# Minibinder substitutions against a SLATT domain-containing protein

The target is a SLATT domain-containing protein from Burkholderiales.

Target sequence: MKALLWRAMLDSDFNSRYWRCITEKYSNRDFALKIFLALSASGAVAGWSVWSNYPEIWKVLSGAAAVASIASPLLAFSKKAEVAAAHAGLWANLRVRCADLWAVFQSKGETESLQREHARLRKIFADLEEKEPRLKIAQDRGLARECQQEVLRAKRLAKEG

Starting binder: LSLFDDPDGGGLIALLLALAGYLFRAVYQDYIADSEDAEEFRELRKAIGSFLAVAIRDDNPEIFRRVERAFERA

Co-folded model of the target and the binder:
């Protein structure tokens, strides 16, 4: 039981951090898109000596801005960030529940009621895995490794690796 | 107008090109690039639990005690 609760706490902490990072990635993309569109829309800023010296660069940037303006609502970076944030919140709530269950185990040991509550949390784990948002960026091994190291550092376990 | 002292505007062009490149890469990653299986992502999550399994399997009491202290109630 002890190791099972530790595993539950580590895995829920990892998932909450991973989806938080996905949220930040989409939020950063949304911000970059808005800044790009704002700068491009203020074409008067781009209209001085730079335009006269680099007409082909201006054509490329104007075309890119027009495409980005049309594609902006289809890309939906803000909506994807919101969906990822909601999922991260569910994992964070599960982490808190696992920590509470660990506190009960430390005070009362392994009881039948603790075993039933652990089984309920296992069902929530499975439900969150099934309801995982289908975001392509959320399939990133490099990001997953970074989040693993963050969890291990937070528990002061990284010294082993 | 007189607020811009860069006579060739290279800083603004560089910023716009950097943003365009960043956004192109973002769209490529989100819509075109190959993605990992959802099962493979779940297996990476279980790798944190595997740290404990290795410690228990190898009968490494020092690692087990480190983990116990990390989760011990204050």
């Amino acid at each position: 039981m002890k190791a099972l609760l530790w595993r539950a706490m580590l895995d829920s902490d990892f998932n909450s951090r991973y989806w938080r990072c996905i949220t930040e990635k989409y939020s950063n993309r949304d911000f970059a898109l808005k800044i790009f569109l704002a700068l491009s829309a203020s074409g008067a800023v781009a209209g001085w000596s730079v335009w006269s010296n680099y007409p082909e660069i201006w054509k490329v940037l104007s075309g890119a801005a027009a495409v980005a303006s049309i594609a902006s609502p289809l890309l939906a970076f803000s909506k994807k960030a919101e969906v990822a944030a909601a999922h991260a919140g569910l994992w964070a709530n599960l982490r808190v529940r696992c920590a509470d269950l660990w506190a009960v185990f430390q005070s009362k040991g392994e009881t039948e009621s603790l075993q039933r509550e652990h089984a309920r949390l296992r069902k929530i784990f499975a439900d969150l895995e099934e309801k995982e948002p289908r975001l392509k960026i959320a399939q990133d091994r490099g990001l997953a490794r970074e989040c693993q190291q963050e969890v291990l550092r937070a528990k002061r376990l990284a010294k082993e690796g | 107008l007189s607020l811009f002292d860069d006579p060739d505007g290279g800083g603004l062009i560089a910023l716009l090109l950097a943003l365009a490149g960043y956004l192109f890469r973002a769209v490529y990653q989100d819509y075109i690039a190959d993605s990992e299986d959802a099962e493979e992502f779940r297996e990476l999550r279980k790798a944190i639990g595997s740290f404990l399994a290795v410690a228990i399997r190898d009968d490494n009491p020092e690692i087990f005690r480190r983990v116990e202290r990390a989760f011990e109630r204050a």

All structures and binding outcomes here are computed predictions, and none comes from an experiment.

## Helices 2 and 3 and their connecting loop

The first design carries R45Y+I48F+E72F, and predicted affinity falls. In the starting binder, helix 2 sets R45 against target F14 and N15, hydrogen-bonding to the latter, and I48 against target L10, F14 and Q148. E72 lies at the margin. The variant has no reliable placement, so crowding by the new rings is only a possible cause. The starting binder remains the incumbent.

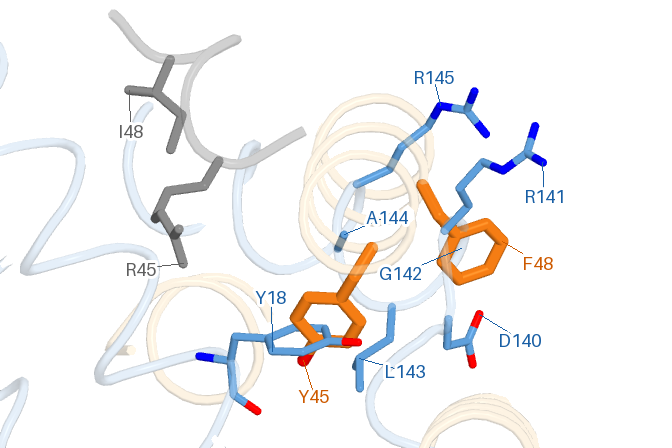
R45Y and I48F overlaid on the earlier pose near target Y18, R141 and A144, with old side chains gray, new ones orange and target residues blue. Dashes in these pictures mark polar contacts in a single prediction; the discussion ignores those that don't recur across predictions.

With S35D+S50G+L52F+R57A, predicted binding is much stronger, and this design becomes the incumbent. The binder shifts, and F52 in helix 3 lies against target R7 and L10, where leucine met W6 and L10. G50 and A57 just reach the target, whereas D35 gives up serine's contact with target K136. The smaller residues at 50 and 57 may permit a closer approach.

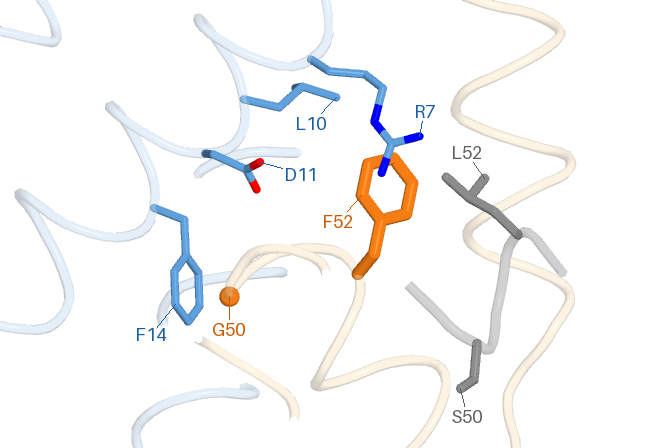
L52F and S50G near target R7, L10, D11 and F14, with the old binder overlaid on the new pose.

Reverting those smaller residues with G50S+A57R makes predicted affinity fall sharply. S50 loses glycine's light contact with target D11 and F14, R57 grazes target A3 instead of R141, and binder F52 leaves target L10. At least one of G50 and A57 therefore matters, perhaps through loop flexibility or by keeping a positive charge away from target R141. The incumbent stays.

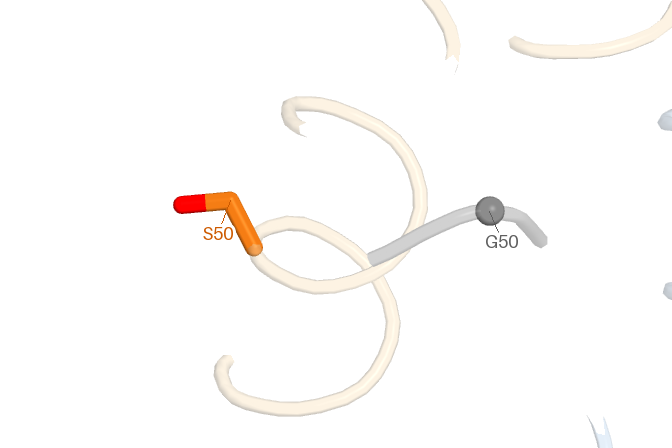
G50S, with the old binder overlaid on the new pose and no target residue close enough to draw.

## The nonpolar face of helix 1 and the helix 4 contacts

The L19M+L23W design is predicted to bind far more weakly and is discarded. The incumbent's leucines in helix 1 cover a nonpolar patch formed by target A32, L33, I35 and F36. The variant cannot be placed with confidence. Tryptophan may be too bulky for this surface, although the methionine could also contribute.

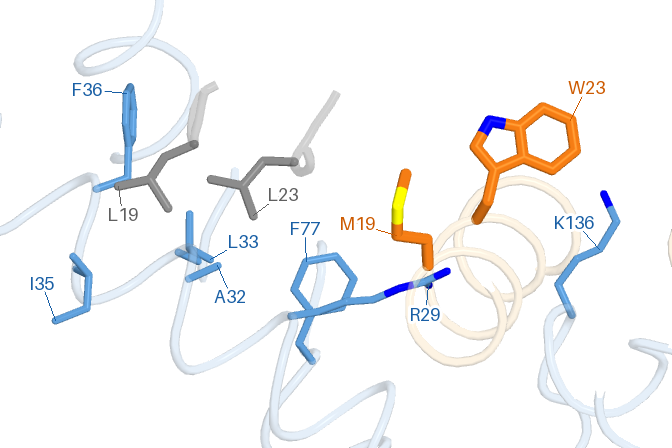
L19M and L23W overlaid on the earlier pose near target A32, L33, I35 and F36.

G50R+I63L causes the modelled interface to deteriorate severely, again leaving no dependable pose, and is not kept. In the incumbent, I63 in helix 4 rests on target Q148. Both designs that replace G50 fare badly, which suggests that the loop needs glycine's small size or backbone freedom, but neither changes it alone.

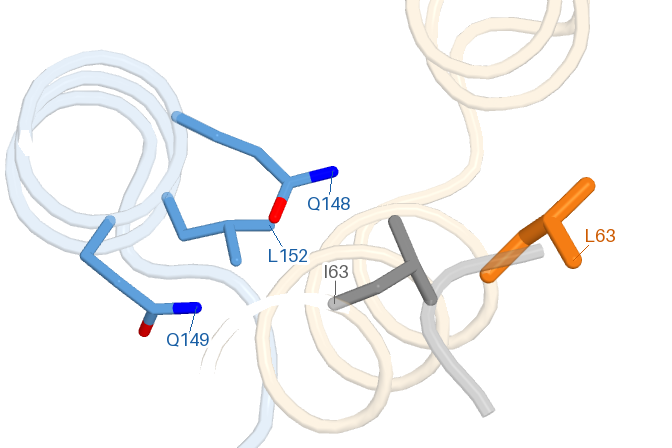
I63L overlaid on the earlier pose near target Q148, Q149 and L152.

For L17M+A20L+A57V+A70L, predicted affinity is essentially unchanged, and the incumbent stands. L20 adds target A64 to its contact with F36, and V57 sits more firmly on target R141. However, M17 keeps target L61 but loses I57, and L70 trades packing on target L157 for glancing contacts. These gains and losses may cancel.

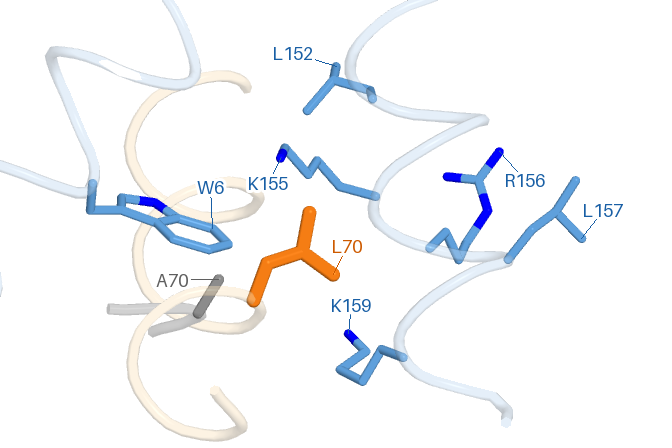
A70L near target W6, L152, K155 and L157.

Predicted binding is stronger with R66I+F71L, which becomes the incumbent. Both positions are in helix 4. L71 keeps phenylalanine's packing on target K2, A3 and W6 and adds a backbone hydrogen bond to K2. I66 only brushes target L152, but it removes a positive charge from near target K159. Either effect could help.

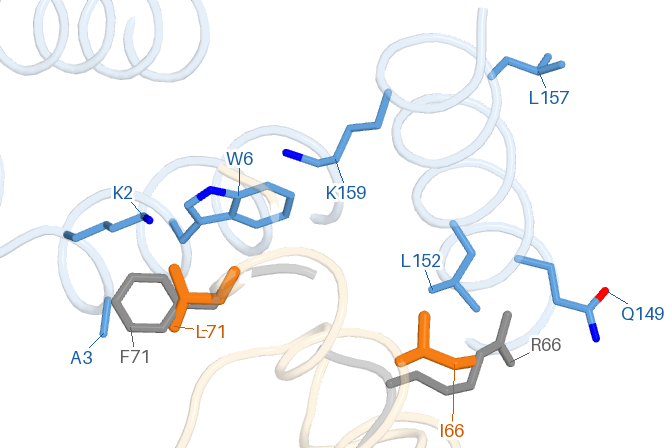
F71L and R66I near target K2, A3, W6, L152 and K159.

## The loop at F51 and the flanking helices

G9A+F51L+D58E+L71Q lowers predicted affinity greatly and is dropped. Loop residue F51 normally packs among target L10, F14, Q148, V151 and L152, while binder D58 forms a salt bridge with target R145. In the shifted pose, L51, E58 and Q71 all lack stable contacts, and only A9 gains packing, on target Y54. Losing the well-surrounded ring is one plausible cause among several.

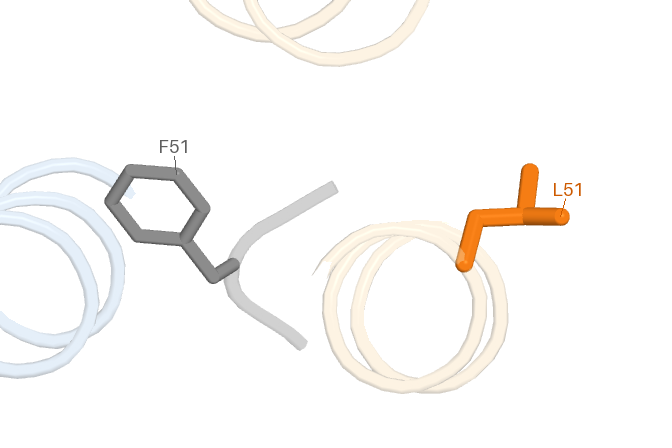
F51L, with the old binder overlaid on the new pose and no target residue close enough to draw.

The design with Y22L+D30Q+F51Y is predicted to bind much more weakly, so the incumbent holds. No trustworthy pose emerges. In the incumbent, Y22 lies on target R29 and A32, and D30 hydrogen-bonds to target Y26 and pairs with R29 and K80. Glutamine cannot form those salt bridges, and a hydroxyl at 51 may suit its largely nonpolar pocket poorly.

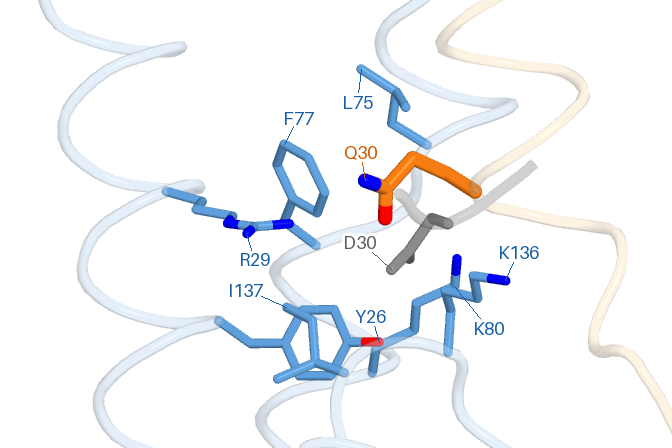
D30Q near target Y26, R29 and K80.

With I13V+I48T+L71I, predicted affinity rises, giving a new incumbent. V13 in helix 1 covers target I57 and W58, a smaller footprint than isoleucine's, and I71 preserves the contacts of L71. T48 makes a backbone hydrogen bond to target R7, which isoleucine only grazed. Nearby, binder R45 gains packing on target F14 and Y18 and a hydrogen bond to the A138 backbone, so helix 2 may be better seated.

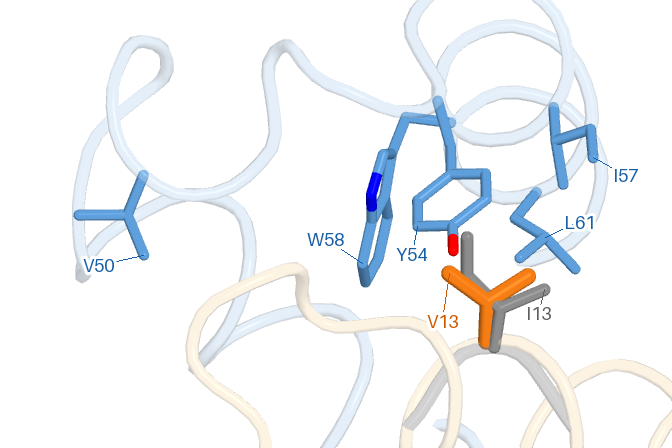
I13V near target V50, Y54, I57, W58 and L61.

Predicted binding is far weaker for K46R+E62D+I71F, and it is set aside. F71 still packs on target K2, A3 and W6 but lacks the backbone hydrogen bond. R46 loses lysine's contact with target E132, D62 is out of contact, and binder R45 loses its recent gains. The larger ring may disturb the fit, although an earlier incumbent accommodated it.

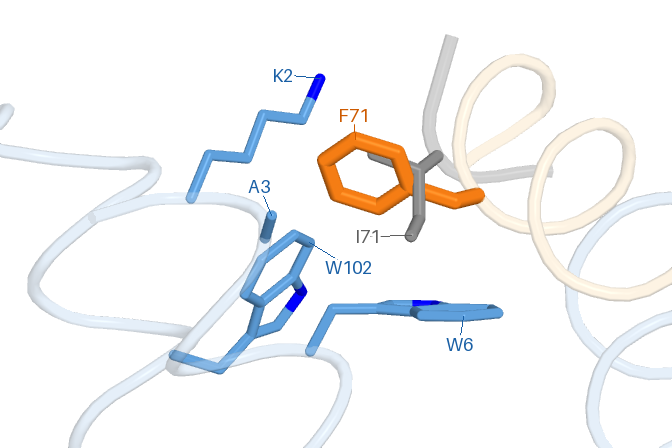
I71F near target K2, A3, W6 and W102.

D30E+K46R+D59G leaves predicted affinity about level, and the incumbent is retained. E30 reproduces aspartate's interactions with target Y26, R29 and K80, suggesting that charge matters more than length here. R46 keeps target E132 and hydrogen-bonds to the E129 backbone, so K46R is not always harmful. Loop position 59 has no lasting contact before or after.

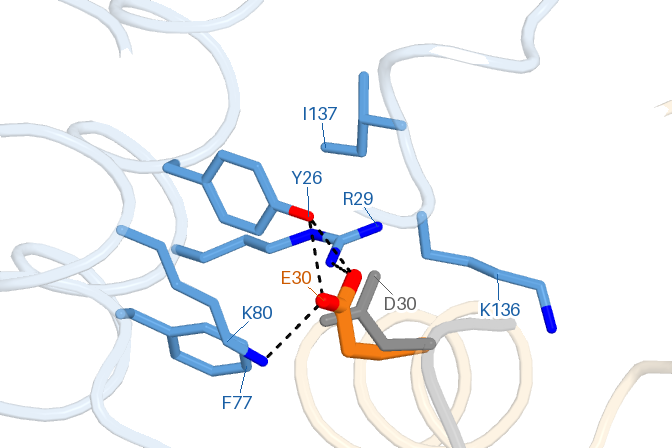
D30E near target Y26, R29 and K80.

The modelled interface deteriorates markedly with Q29M+A38L+F51H, which is not adopted. Binder M29 cannot make glutamine's hydrogen bond to target R29, while L38 still meets target Q139. H51 hydrogen-bonds to target D11 and E129 but abandons the pocket lined by L10, F14, V151 and L152. The new polar bonds probably do not repay the lost burial.

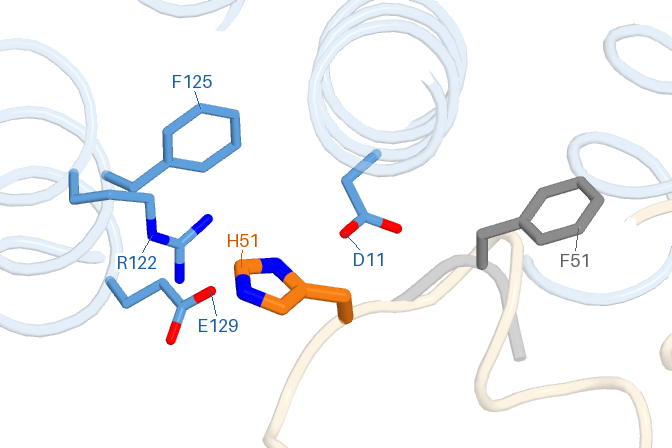
F51H near target D11, R122, F125 and E129, with the old binder overlaid on the new pose.

## The ends of helix 1 and the neighbouring contacts

Y31E+A57L+V67I is predicted to bind about as tightly as the incumbent, which stays. Y31 packs on target L75 and hydrogen-bonds to K80 and the L74 and L75 backbone. Glutamate replaces all this with a salt bridge to K80, which may compensate. L57 still rests on target R141 and I67 on target L10.

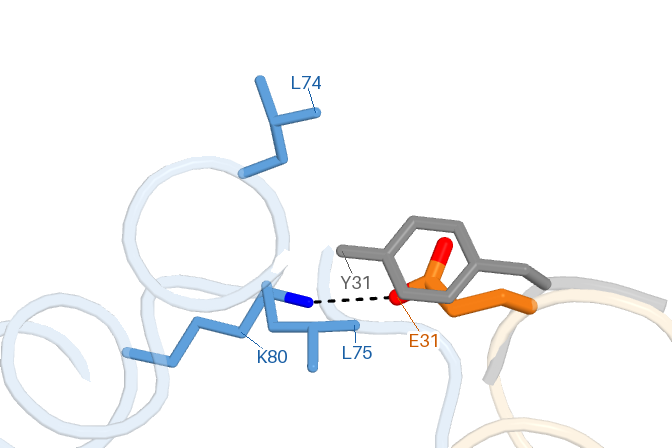
Y31E near target L74, L75 and K80.

Predicted affinity falls steeply with D30R+K46R+I63E, and the design is rejected. R30 places a positive charge beside target R29, where aspartate formed a salt bridge. The binder moves, and its L12, L15 and L16 lose packing on target L39 or F36. R46 and E63 make only faint contacts. Charge repulsion plausibly displaces helix 1.

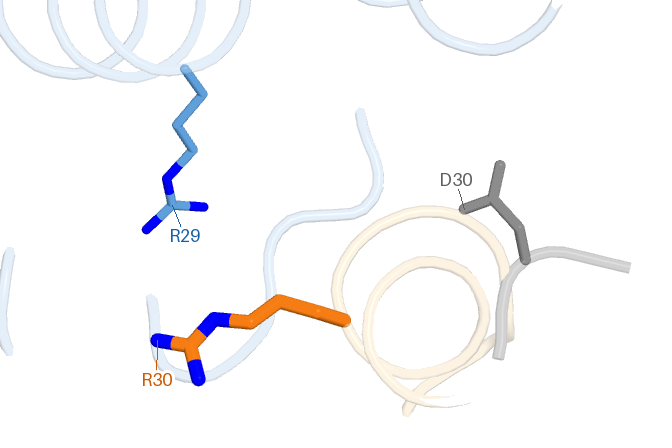
D30R near target R29, with the old binder overlaid on the new pose.

L12F+A38I+D58V makes little difference to predicted binding and is not carried forward. F12 keeps target L39 but loses W51, and I38 reaches target K136 as well as Q139. V58 forfeits the salt bridges to target R141 and R145, while binder D35 gains one with target K136. The acid at 58 thus appears dispensable in this combination.

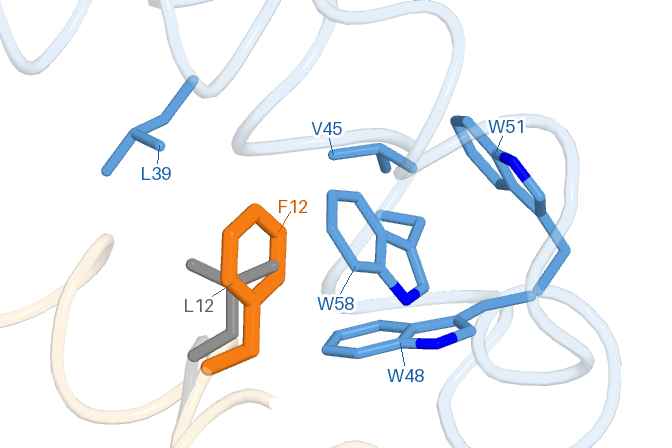
L12F near target L39, W48, W51 and W58.

With F4W+D8T+L16Y+Y22L, predicted binding is weaker, and the incumbent remains. Y16 gains a hydrogen bond to target S40 and keeps F36 and L39, but loses W58 and L61. W4 and T8, in the N-terminal loop, lose target L39 and N53 respectively, and L22 leaves target R29 and A32. The lost packing probably outweighs the added bond.

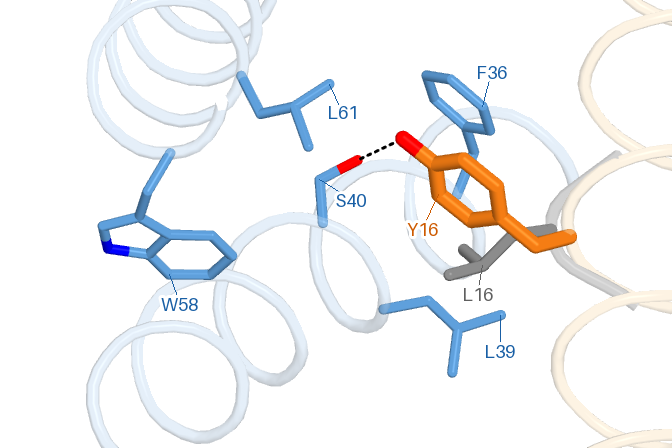
L16Y near target F36, L39, S40, W58 and L61.

The D30R+R42V design is predicted to bind far more weakly and is also dropped. V42 removes a positive charge from beside target R134 and keeps contact with Q139. However, R30 makes no stable contact, and the shifted helix 1 again loses packing on target F36 and L39. The recurrence points to D30R, although it is never tested alone.

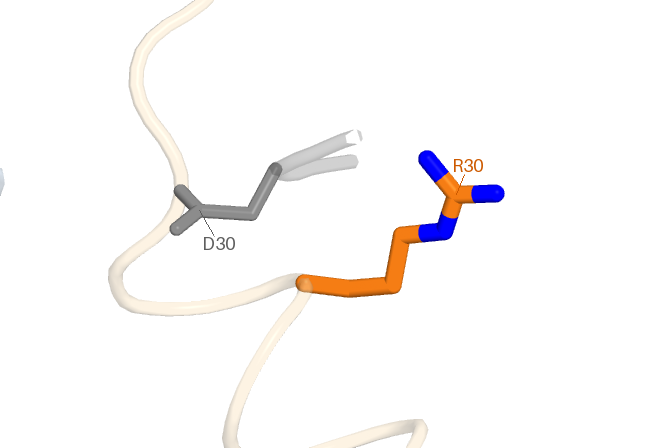
D30R, with the old binder overlaid on the new pose and no target residue close enough to draw.

F51H+E62L+A74L brings a large fall in predicted affinity, leaving the incumbent in place. H51 retains only target D11, and neighbouring binder F52 picks up target L10 and F14, apparently without compensating. L62 is out of contact, and terminal L74 gains a backbone hydrogen bond to target K2 but loses W102. Histidine again seems too polar for the pocket.

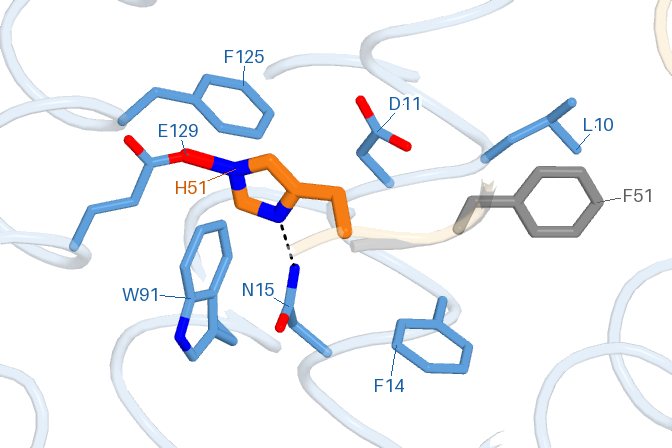
F51H near target L10, D11, F14 and E129.

## The final interface

The best design is the incumbent established by I13V+I48T+L71I. Relative to the start it carries I13V+S35D+I48T+S50G+L52F+R57A+R66I+F71I, and it is predicted to bind much more tightly, with a confidently modelled interface.

Final binder: LSLFDDPDGGGLVALLLALAGYLFRAVYQDYIADDEDAEEFRELRKATGGFFAVAIADDNPEIFRIVERAIERA

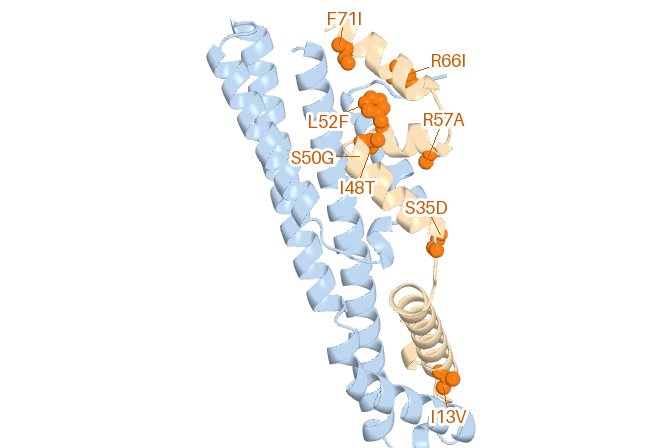
The final complex, with the target pale blue, the binder pale orange and side chains that differ from the start as orange spheres.

## What the predictions favor

Because the substitutions come in groups, these preferences are inferred from patterns. On helix 1, the predictions favor leucines at 16, 19 and 23 over the nonpolar surface around target F36, and Y22 against target R29 and A32. Position 30 needs an acid, either aspartate or glutamate, facing target Y26, R29 and K80.

In the central loop, they favor glycine at 50 and phenylalanine at 51, which fills the pocket between target L10, F14, V151 and L152. On either side, binder R45, T48 and F52 hold the target surface from R7 to Y18. Position 57 accepts alanine, valine or leucine against target R141, and position 71 suits leucine or isoleucine beside target W6.

The changes to avoid are neutralizing or reversing the charge at 30, replacing G50 or F51, restoring arginine at 57, and putting large rings at 16, 23 or 48. New hydrogen bonds that come at the cost of nonpolar packing do not improve predicted binding in these designs.